The binding site on the bacterial toxin HicA poses a mixed chemical problem. It is rich in arginine and lysine, yet it also presents a tyrosine, leucines, prolines and open backbone, so a partner has to accommodate positive charge right beside nonpolar surface.

The target sequence is: MRDADKILEQMRREPANVRFADLYKICEAYFGTPRQRGSSHAVFKTPWPGDPRINIQADKGKAKAYQVRQVLLALDKLERMHRER

The starting design, a 93-residue minibinder, is: MKKIPSASARLDENGELIVTIGGESSIAKGALELEPEDDPDTKLFAYYDKEVDSYFVFQIDEDNEIYHLEAVPKKDFLSFLKYMGFSIKAILQ

Modelled complex:
């Protein structure tokens, strides 16, 4: 998934300069189909206890930086779970 | 063995935040109002639950739907705020 690796690199390097469509692709790839969809708003379930959600929103075609950071944190959590198993 | 309980929140008819953790509801008195430094229009709050010794972080969207985002152990909360770029704006009364 070469395209995903480039998106993840951008997310880590410049979270304030990530396209919403790219963040959506990452979330869909790791967390599945969102529960709520508009052209600029999506909510994803996570596999963790407590039923936390990933909520992403577009701002003029760009993802919000804190939501990019939230997704990166969630991906690190997924990696830790797999590594510890 | 402590499990992270289910968490949700809603606004009641008086505009009070009601947090439900593990099936028990409380008015969110003393919750921390958070603000992303790079998106000040976003409304977030953190509610501390002593049974789990953790902050439950929620976002209120533009439609007043409230999403549980993360349960953060107390010892990690300041690091979480720093990583996310969240500042504490106020304490809910």
């Amino acid at each position: 998934m070469r395209d995903a690796d480039k998106i993840l690199e951008q997310m880590r390097r410049e979270p304030a300069n990530v396209r919403f469509a790219d963040l959506y692709k990452i979330c869909e790839a790791y967390f599945g189909t969102p529960r709520q969809r508009g052209s600029s708003h999506a909510v994803f379930k996570t596999p963790w206890p407590g039923d936390p959600r990933i909520n992403i929103q577009a701002d003029k075609g760009k993802a919000k930086a804190y939501q990019v950071r939230q997704v990166l944190l969630a991906l690190d959590k997924l990696e830790r779970m797999h590594r510890e198993r | 063995m402590k499990k992270i309980p289910s968490a949700s929140a809603r606004l009641d008819e008086n505009g009070e935040l009601i947090v439900t953790i593990g099936g028990e509801s409380s008015i969110a008195k003393g919750a921390l109002e958070l603000e992303p430094e790079d998106d000040p229009d976003t409304k977030l709050f953190a509610y501390y639950d002593k049974e789990v010794d953790s902050y439950f972080v929620f976002q209120i969207d533009e439609d007043n739907e409230i999403y549980h985002l993360e349960a953060v152990p107390k010892k990690d909360f300041l690091s979480f705020l720093k990583y996310m770029g969240f500042s504490i704006k106020a304490i809910l009364q």

All structures and binding changes here come from computational prediction, and none is measured in the lab.

At the outset, the binder's Phe80, Tyr83, Met84 and Phe86 lie against the target helix carrying Tyr66, Arg69, Gln70 and Leu73. Binder His68 pairs its backbone with the target strand at Arg53, and acidic loop residues reach target Lys64 and Arg69. Each mutant is built on the current lead, initially this design, and compared with it.

The first mutant is Gly85Lys, in the loop after the binder's helix, where glycine makes no steady target contact. The substitution is expected to enhance affinity, and it becomes the current lead. Lys85 packs against target Arg69, and binder Tyr83 gains a backbone hydrogen bond to that arginine. The added packing apparently outweighs the proximity of like charges.

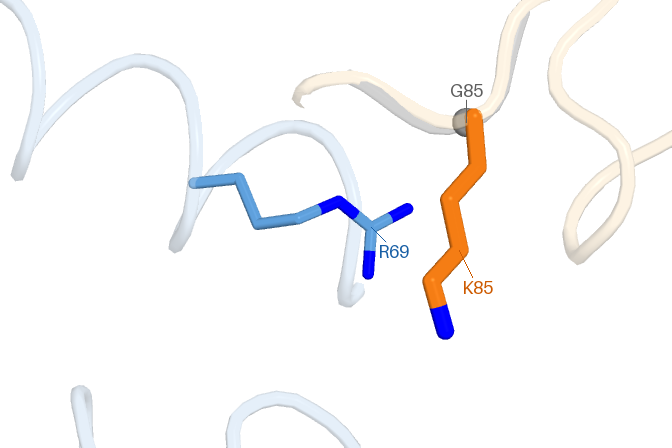
Gly85Lys beside target Arg69, with the old residue in gray, the new in orange and target residues in blue. Here and below, any dashes link polar atoms that lie close in one sampled model; some don't hold up in repeat predictions, and the text doesn't count them.

Next come Asp39Tyr, Leu69Asp and Met84Tyr together. Loop residue Asp39 touches target Tyr66 and forms a salt bridge with Lys64, strand residue Leu69 grazes Pro52, Arg53 and Gln70, and helical Met84 packs against Tyr66, Arg69 and Gln70. This mutant ranks far lower and is dropped. With no reliable model of the complex, the loss cannot be assigned to any one substitution.

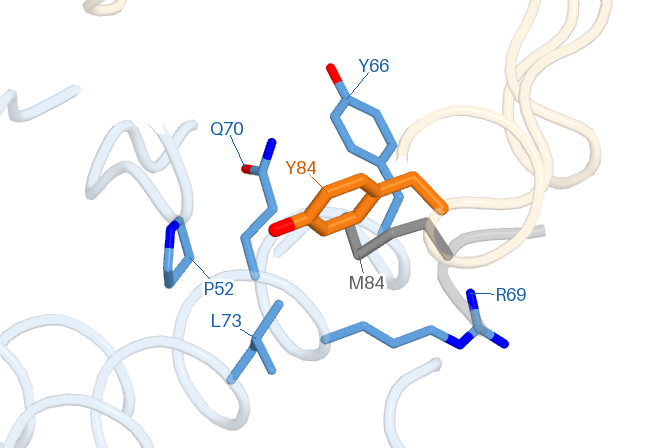
Met84Tyr with target Pro52, Tyr66, Arg69, Gln70 and Leu73.

Asp39Arg reverses the charge facing target Lys64, while Glu65Asp shortens a strand residue that pairs with target Arg35 and Arg37. The modelled interaction gets weaker, so the lead stands. Arg39 finds a salt bridge to target Asp59 but sits near Lys64, and Asp65 loses steady contact altogether. Either repulsion or insufficient reach could be responsible.

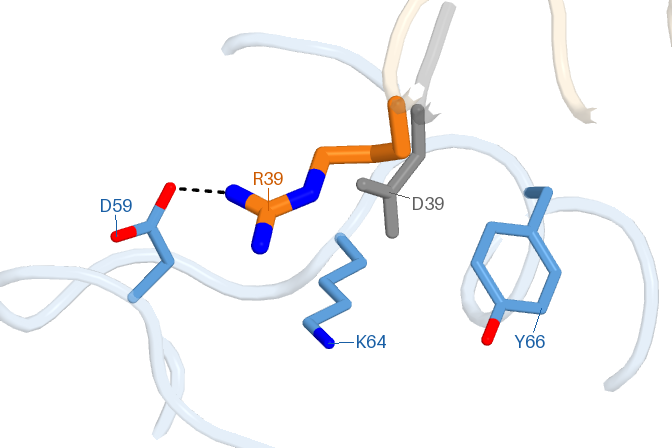
Asp39Arg with target Asp59, Lys64 and Tyr66.

Met84Lys alone places a charge on the binder's helix where methionine meets target Tyr66, Arg69 and Gln70. It is computed to be strongly unfavorable and is not kept. No dependable binding geometry emerges, but I infer that this partly enclosed position beside an arginine is a poor home for an ammonium group.

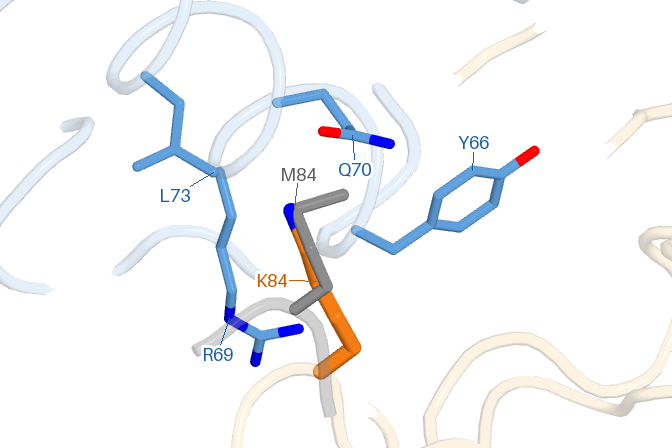
Met84Lys with target Tyr66, Arg69, Gln70 and Leu73.

Ile4Val trims a loop residue that rests on target Pro49 and hydrogen bonds through its backbone to Gly50. It comes with Phe86Arg, replacing a strand residue that contacts target Tyr66. The pair is expected to reduce affinity sharply and is discarded. Val4 keeps the backbone bond but leaves Pro49, while Arg86 only brushes Tyr66 and Gln70. Trading aromatic packing for a cation on this basic surface is a plausible cause.

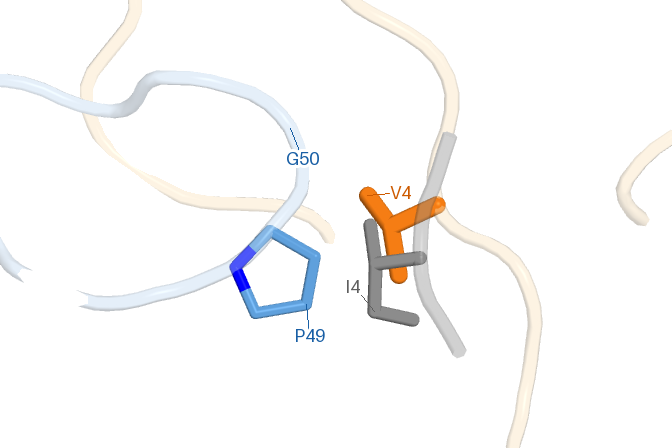
Ile4Val with target Pro49 and Gly50.

Lys2Leu changes a loop residue with no steady target contact, and Ile4Thr again alters the one against target Pro49. The ranking is essentially unchanged, as is the lead. Leu2 just grazes Pro49, and Thr4 retains only the Gly50 backbone bond. Packing from position 4 thus looks dispensable, which points toward Arg86 as the previous mutant's problem.

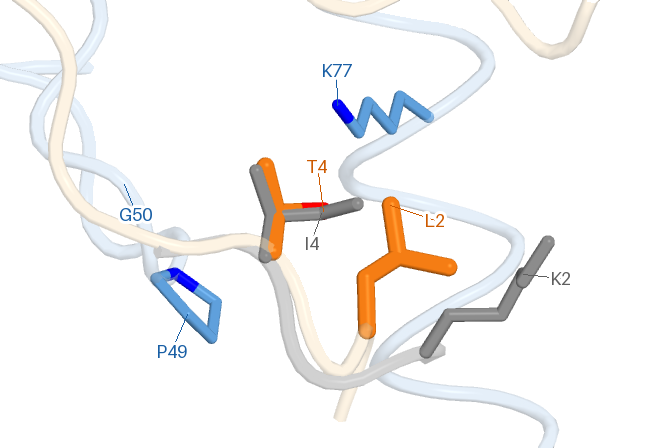
Ile4Thr and Lys2Leu with target Pro49, Gly50 and Lys77.

In the Glu62Arg, Tyr83Trp mutant, the loop glutamate being replaced hardly reaches target His41 and Gln57, whereas the helical tyrosine hydrogen bonds to Arg69 and packs against it and Leu73. Predicted affinity stays about level, and neither change is adopted. Arg62 makes no lasting contact. Trp83 preserves the packing and extends it to target Leu72, suggesting room for a larger ring.

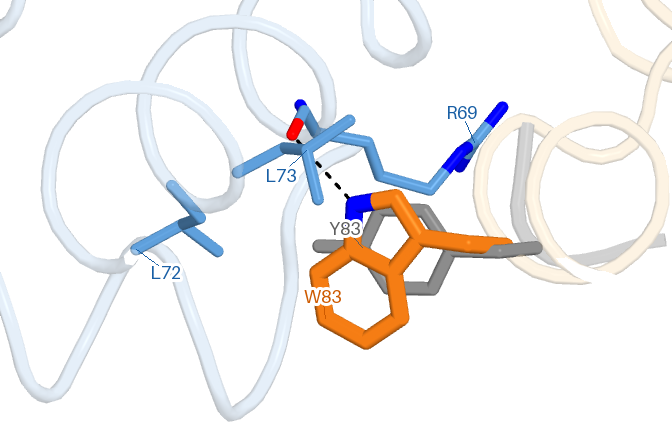
Tyr83Trp with target Arg69, Leu72 and Leu73.

Asp38Glu lengthens the loop residue paired with target Arg69, and Thr42Asp puts an acid where the same loop touches target Tyr66. This mutant ranks higher and takes over as the current lead. Glu38 maintains the salt bridge. Asp42 hydrogen bonds to Tyr66 and replaces binder Asp39 as the ionic partner of Lys64, while binder Leu44 settles against Tyr66. A carboxylate serving both target residues is the likely gain, although it is not tested alone.

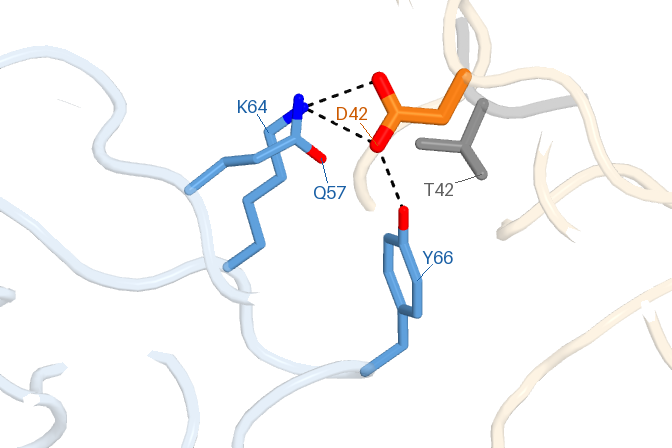
Thr42Asp with target Gln57, Lys64 and Tyr66.

Glu38Leu then removes the loop's charge opposite target Arg69. The modelled interaction is about as strong as before, and the lead keeps Glu38. Leucine merely skims target Ala16 and Ala65, so the lost salt bridge seems to contribute little, perhaps because water competes for it.

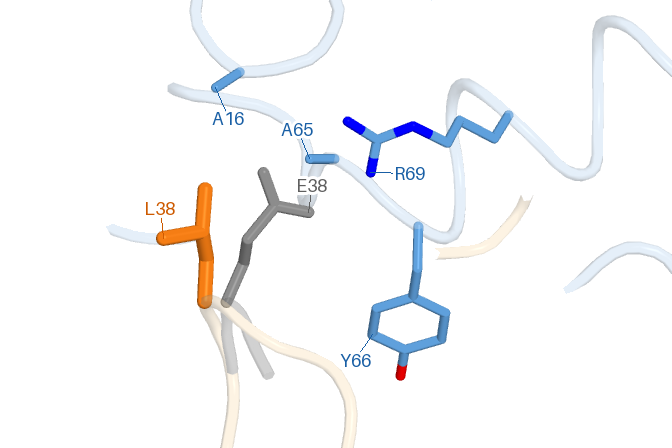
Glu38Leu with target Ala16, Ala65, Tyr66 and Arg69.

Asp39Val and Glu62Asp both alter binder loops. Asp39 now packs against target Lys64 and Tyr66 near the like-charged Asp59, and Glu62 hydrogen bonds to target Gln57 in this model. The combination is computed to be neutral and is left behind. Val39 retains the packing and Asp62 loses its contact, so neither original side chain appears essential here.

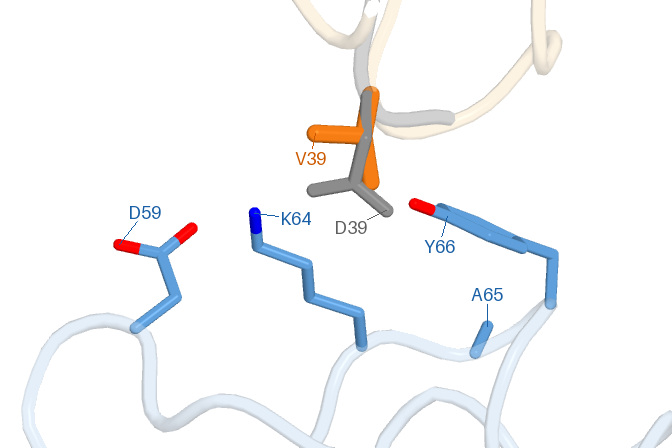
Asp39Val with target Asp59, Lys64, Ala65 and Tyr66.

Ala7Gly removes a methyl group from the binder's first strand, at a residue only marginally touching target Gly50. The result is expected to be a weaker binder, so alanine stays. Gly7 has no steady contact, and binder Pro36 and Asp39 slip off target Tyr66. The local contacts hardly explain this, though glycine may loosen the strand.

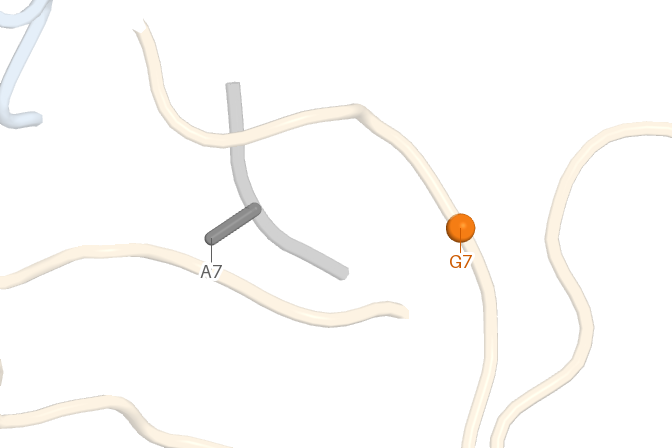
Ala7Gly, with the old binder laid onto the new pose and no target residue near enough to draw.

Met84Trp sets a large, rigid ring at the helical position packed against target Tyr66, Arg69 and Gln70. It ranks much lower and is set aside, with no trustworthy arrangement of the complex to inspect. Taken with the lysine and tyrosine mutants, it suggests that this spot needs a slim, flexible, uncharged side chain.

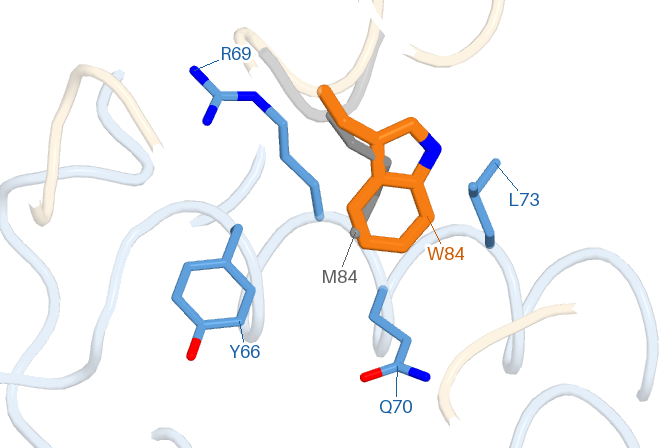
Met84Trp with target Tyr66, Arg69, Gln70 and Leu73.

Ser6Thr, Asp39Ser and His68Phe arrive together. Loop residue Ser6 grazes target Gly50, and Asp39 lies against Lys64 and Tyr66 near Asp59. Strand residue His68 touches target Pro52 and hydrogen bonds to the backbone of Gly50 and Arg53. The modelled interaction gets stronger, and all three enter the current lead. Phe68 keeps the Arg53 backbone pairing and spreads across Gly50, Asp51 and Pro52. Thr6 lightly touches that loop, binder Ala7 regains a backbone bond to Gly50, and Ser39 retains Tyr66 without facing Asp59 with a charge. Broader packing and relieved repulsion may both help.

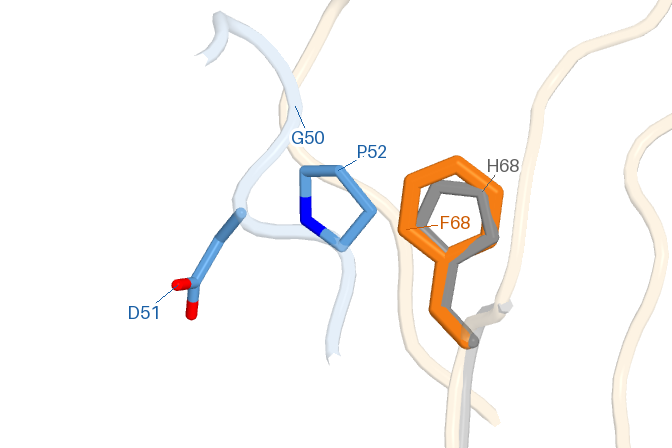
His68Phe with target Gly50, Asp51 and Pro52.

Pro36Ala and Ser39Asp change a strand and a loop residue that both touch target Tyr66, while Tyr83Glu replaces the helical ring on Arg69 and Leu73. The set is expected to reduce affinity greatly and goes no further. Ala36 and Asp39 still reach Tyr66, but Glu83 contacts only Leu73, and binder salt bridges to target Arg35 and Arg37 are lost. Since earlier leads carry Asp39 and tryptophan is tolerated at 83, I suspect the missing ring, without excluding the proline.

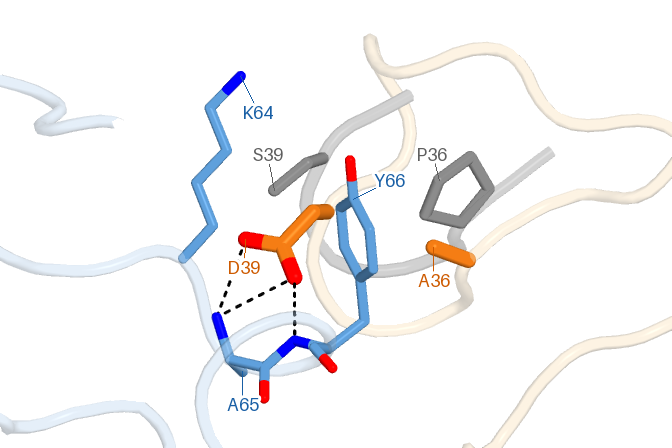
Ser39Asp and Pro36Ala with target Lys64, Ala65 and Tyr66.

Another mutant combines Ile4Tyr, Ala7Gly and Leu44His. Ile4 rests on target Pro49, both it and Ala7 bond to the Gly50 backbone, and strand residue Leu44 touches target Tyr66. This is computed to be unfavorable, leaving the lead in place. Tyr4 and His44 keep their packing, but both backbone bonds to Gly50 disappear. Gly7 is a reasonable suspect, given its earlier effect alone.

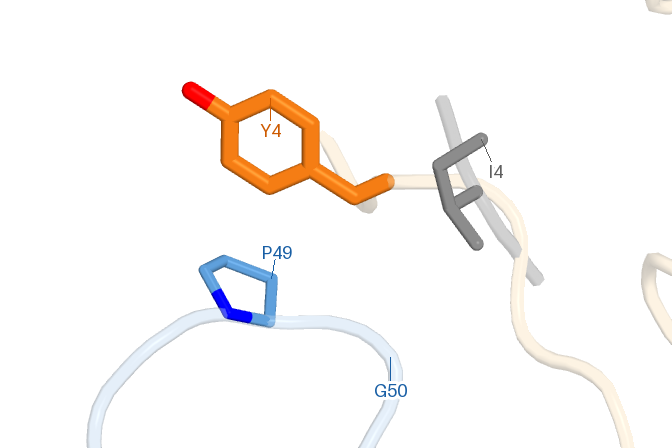
Ile4Tyr with target Pro49 and Gly50.

Glu38Phe replaces the loop acid paired with target Arg69, and Phe86Trp enlarges the strand residue against target Tyr66. The mutant is expected to be a much weaker binder and is not retained. Phe38 scarcely meets target Ala65, and although Trp86 still touches Tyr66, binder Met84 no longer does. Because leucine is tolerated at 38, crowding by tryptophan seems likelier than the lost salt bridge, though Phe38 may contribute.

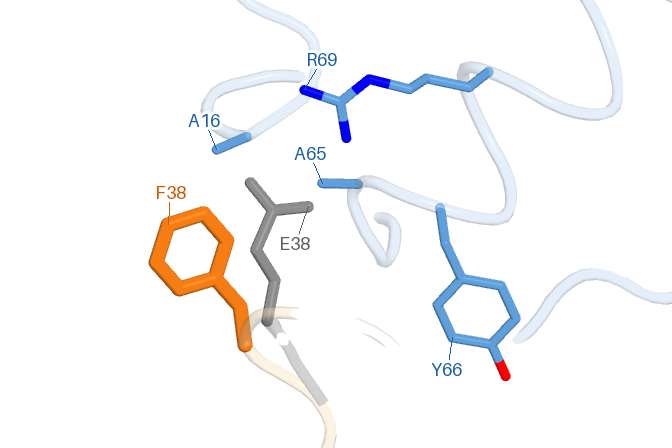
Glu38Phe with target Ala16, Ala65, Tyr66 and Arg69.

The best design overall therefore carries Ser6Thr, Asp38Glu, Asp39Ser, Thr42Asp, His68Phe and Gly85Lys. It ranks far above the start, and its interface is predicted with confidence.

Its sequence is: MKKIPTASARLDENGELIVTIGGESSIAKGALELEPEESPDDKLFAYYDKEVDSYFVFQIDEDNEIYFLEAVPKKDFLSFLKYMKFSIKAILQ

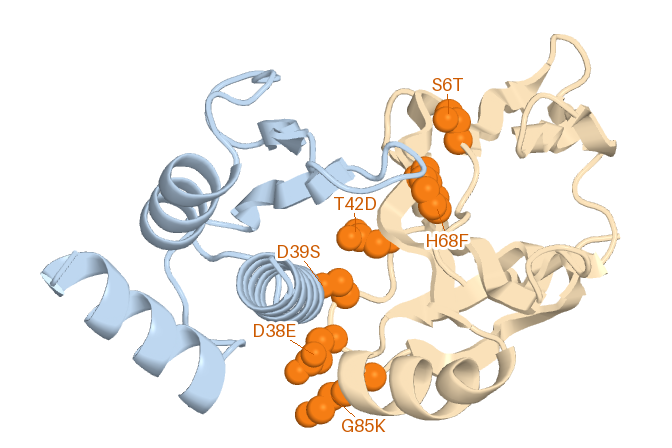
The final complex, with the target in pale blue, the binder in pale orange and side chains that differ from the start as orange spheres.

The predictions favor a closely fitted nonpolar surface against the target's helix: methionine at binder position 84, phenylalanine at 86 and an aromatic ring at 83, with Lys85 packing along target Arg69. Target Tyr66 is the hub, also engaged by binder Pro36, Ser39, Asp42, Leu44 and Gln59. Along the target's Gly50 to Arg53 stretch, the models favor backbone pairing, with alanine at binder position 7 and phenylalanine at 68. Acids appear best placed at binder position 42, facing target Lys64, and at 61, 63 and 65, facing the Arg35 and Arg37 patch. Positions 2, 4, 38, 39 and 62 look more forgiving. The predictions argue against charge or bulky rings at 84 and glycine at 7 and, less certainly because other substitutions accompany them, against arginine or tryptophan at 86, an acid at 83, arginine at 39 and a shortened side chain at 65.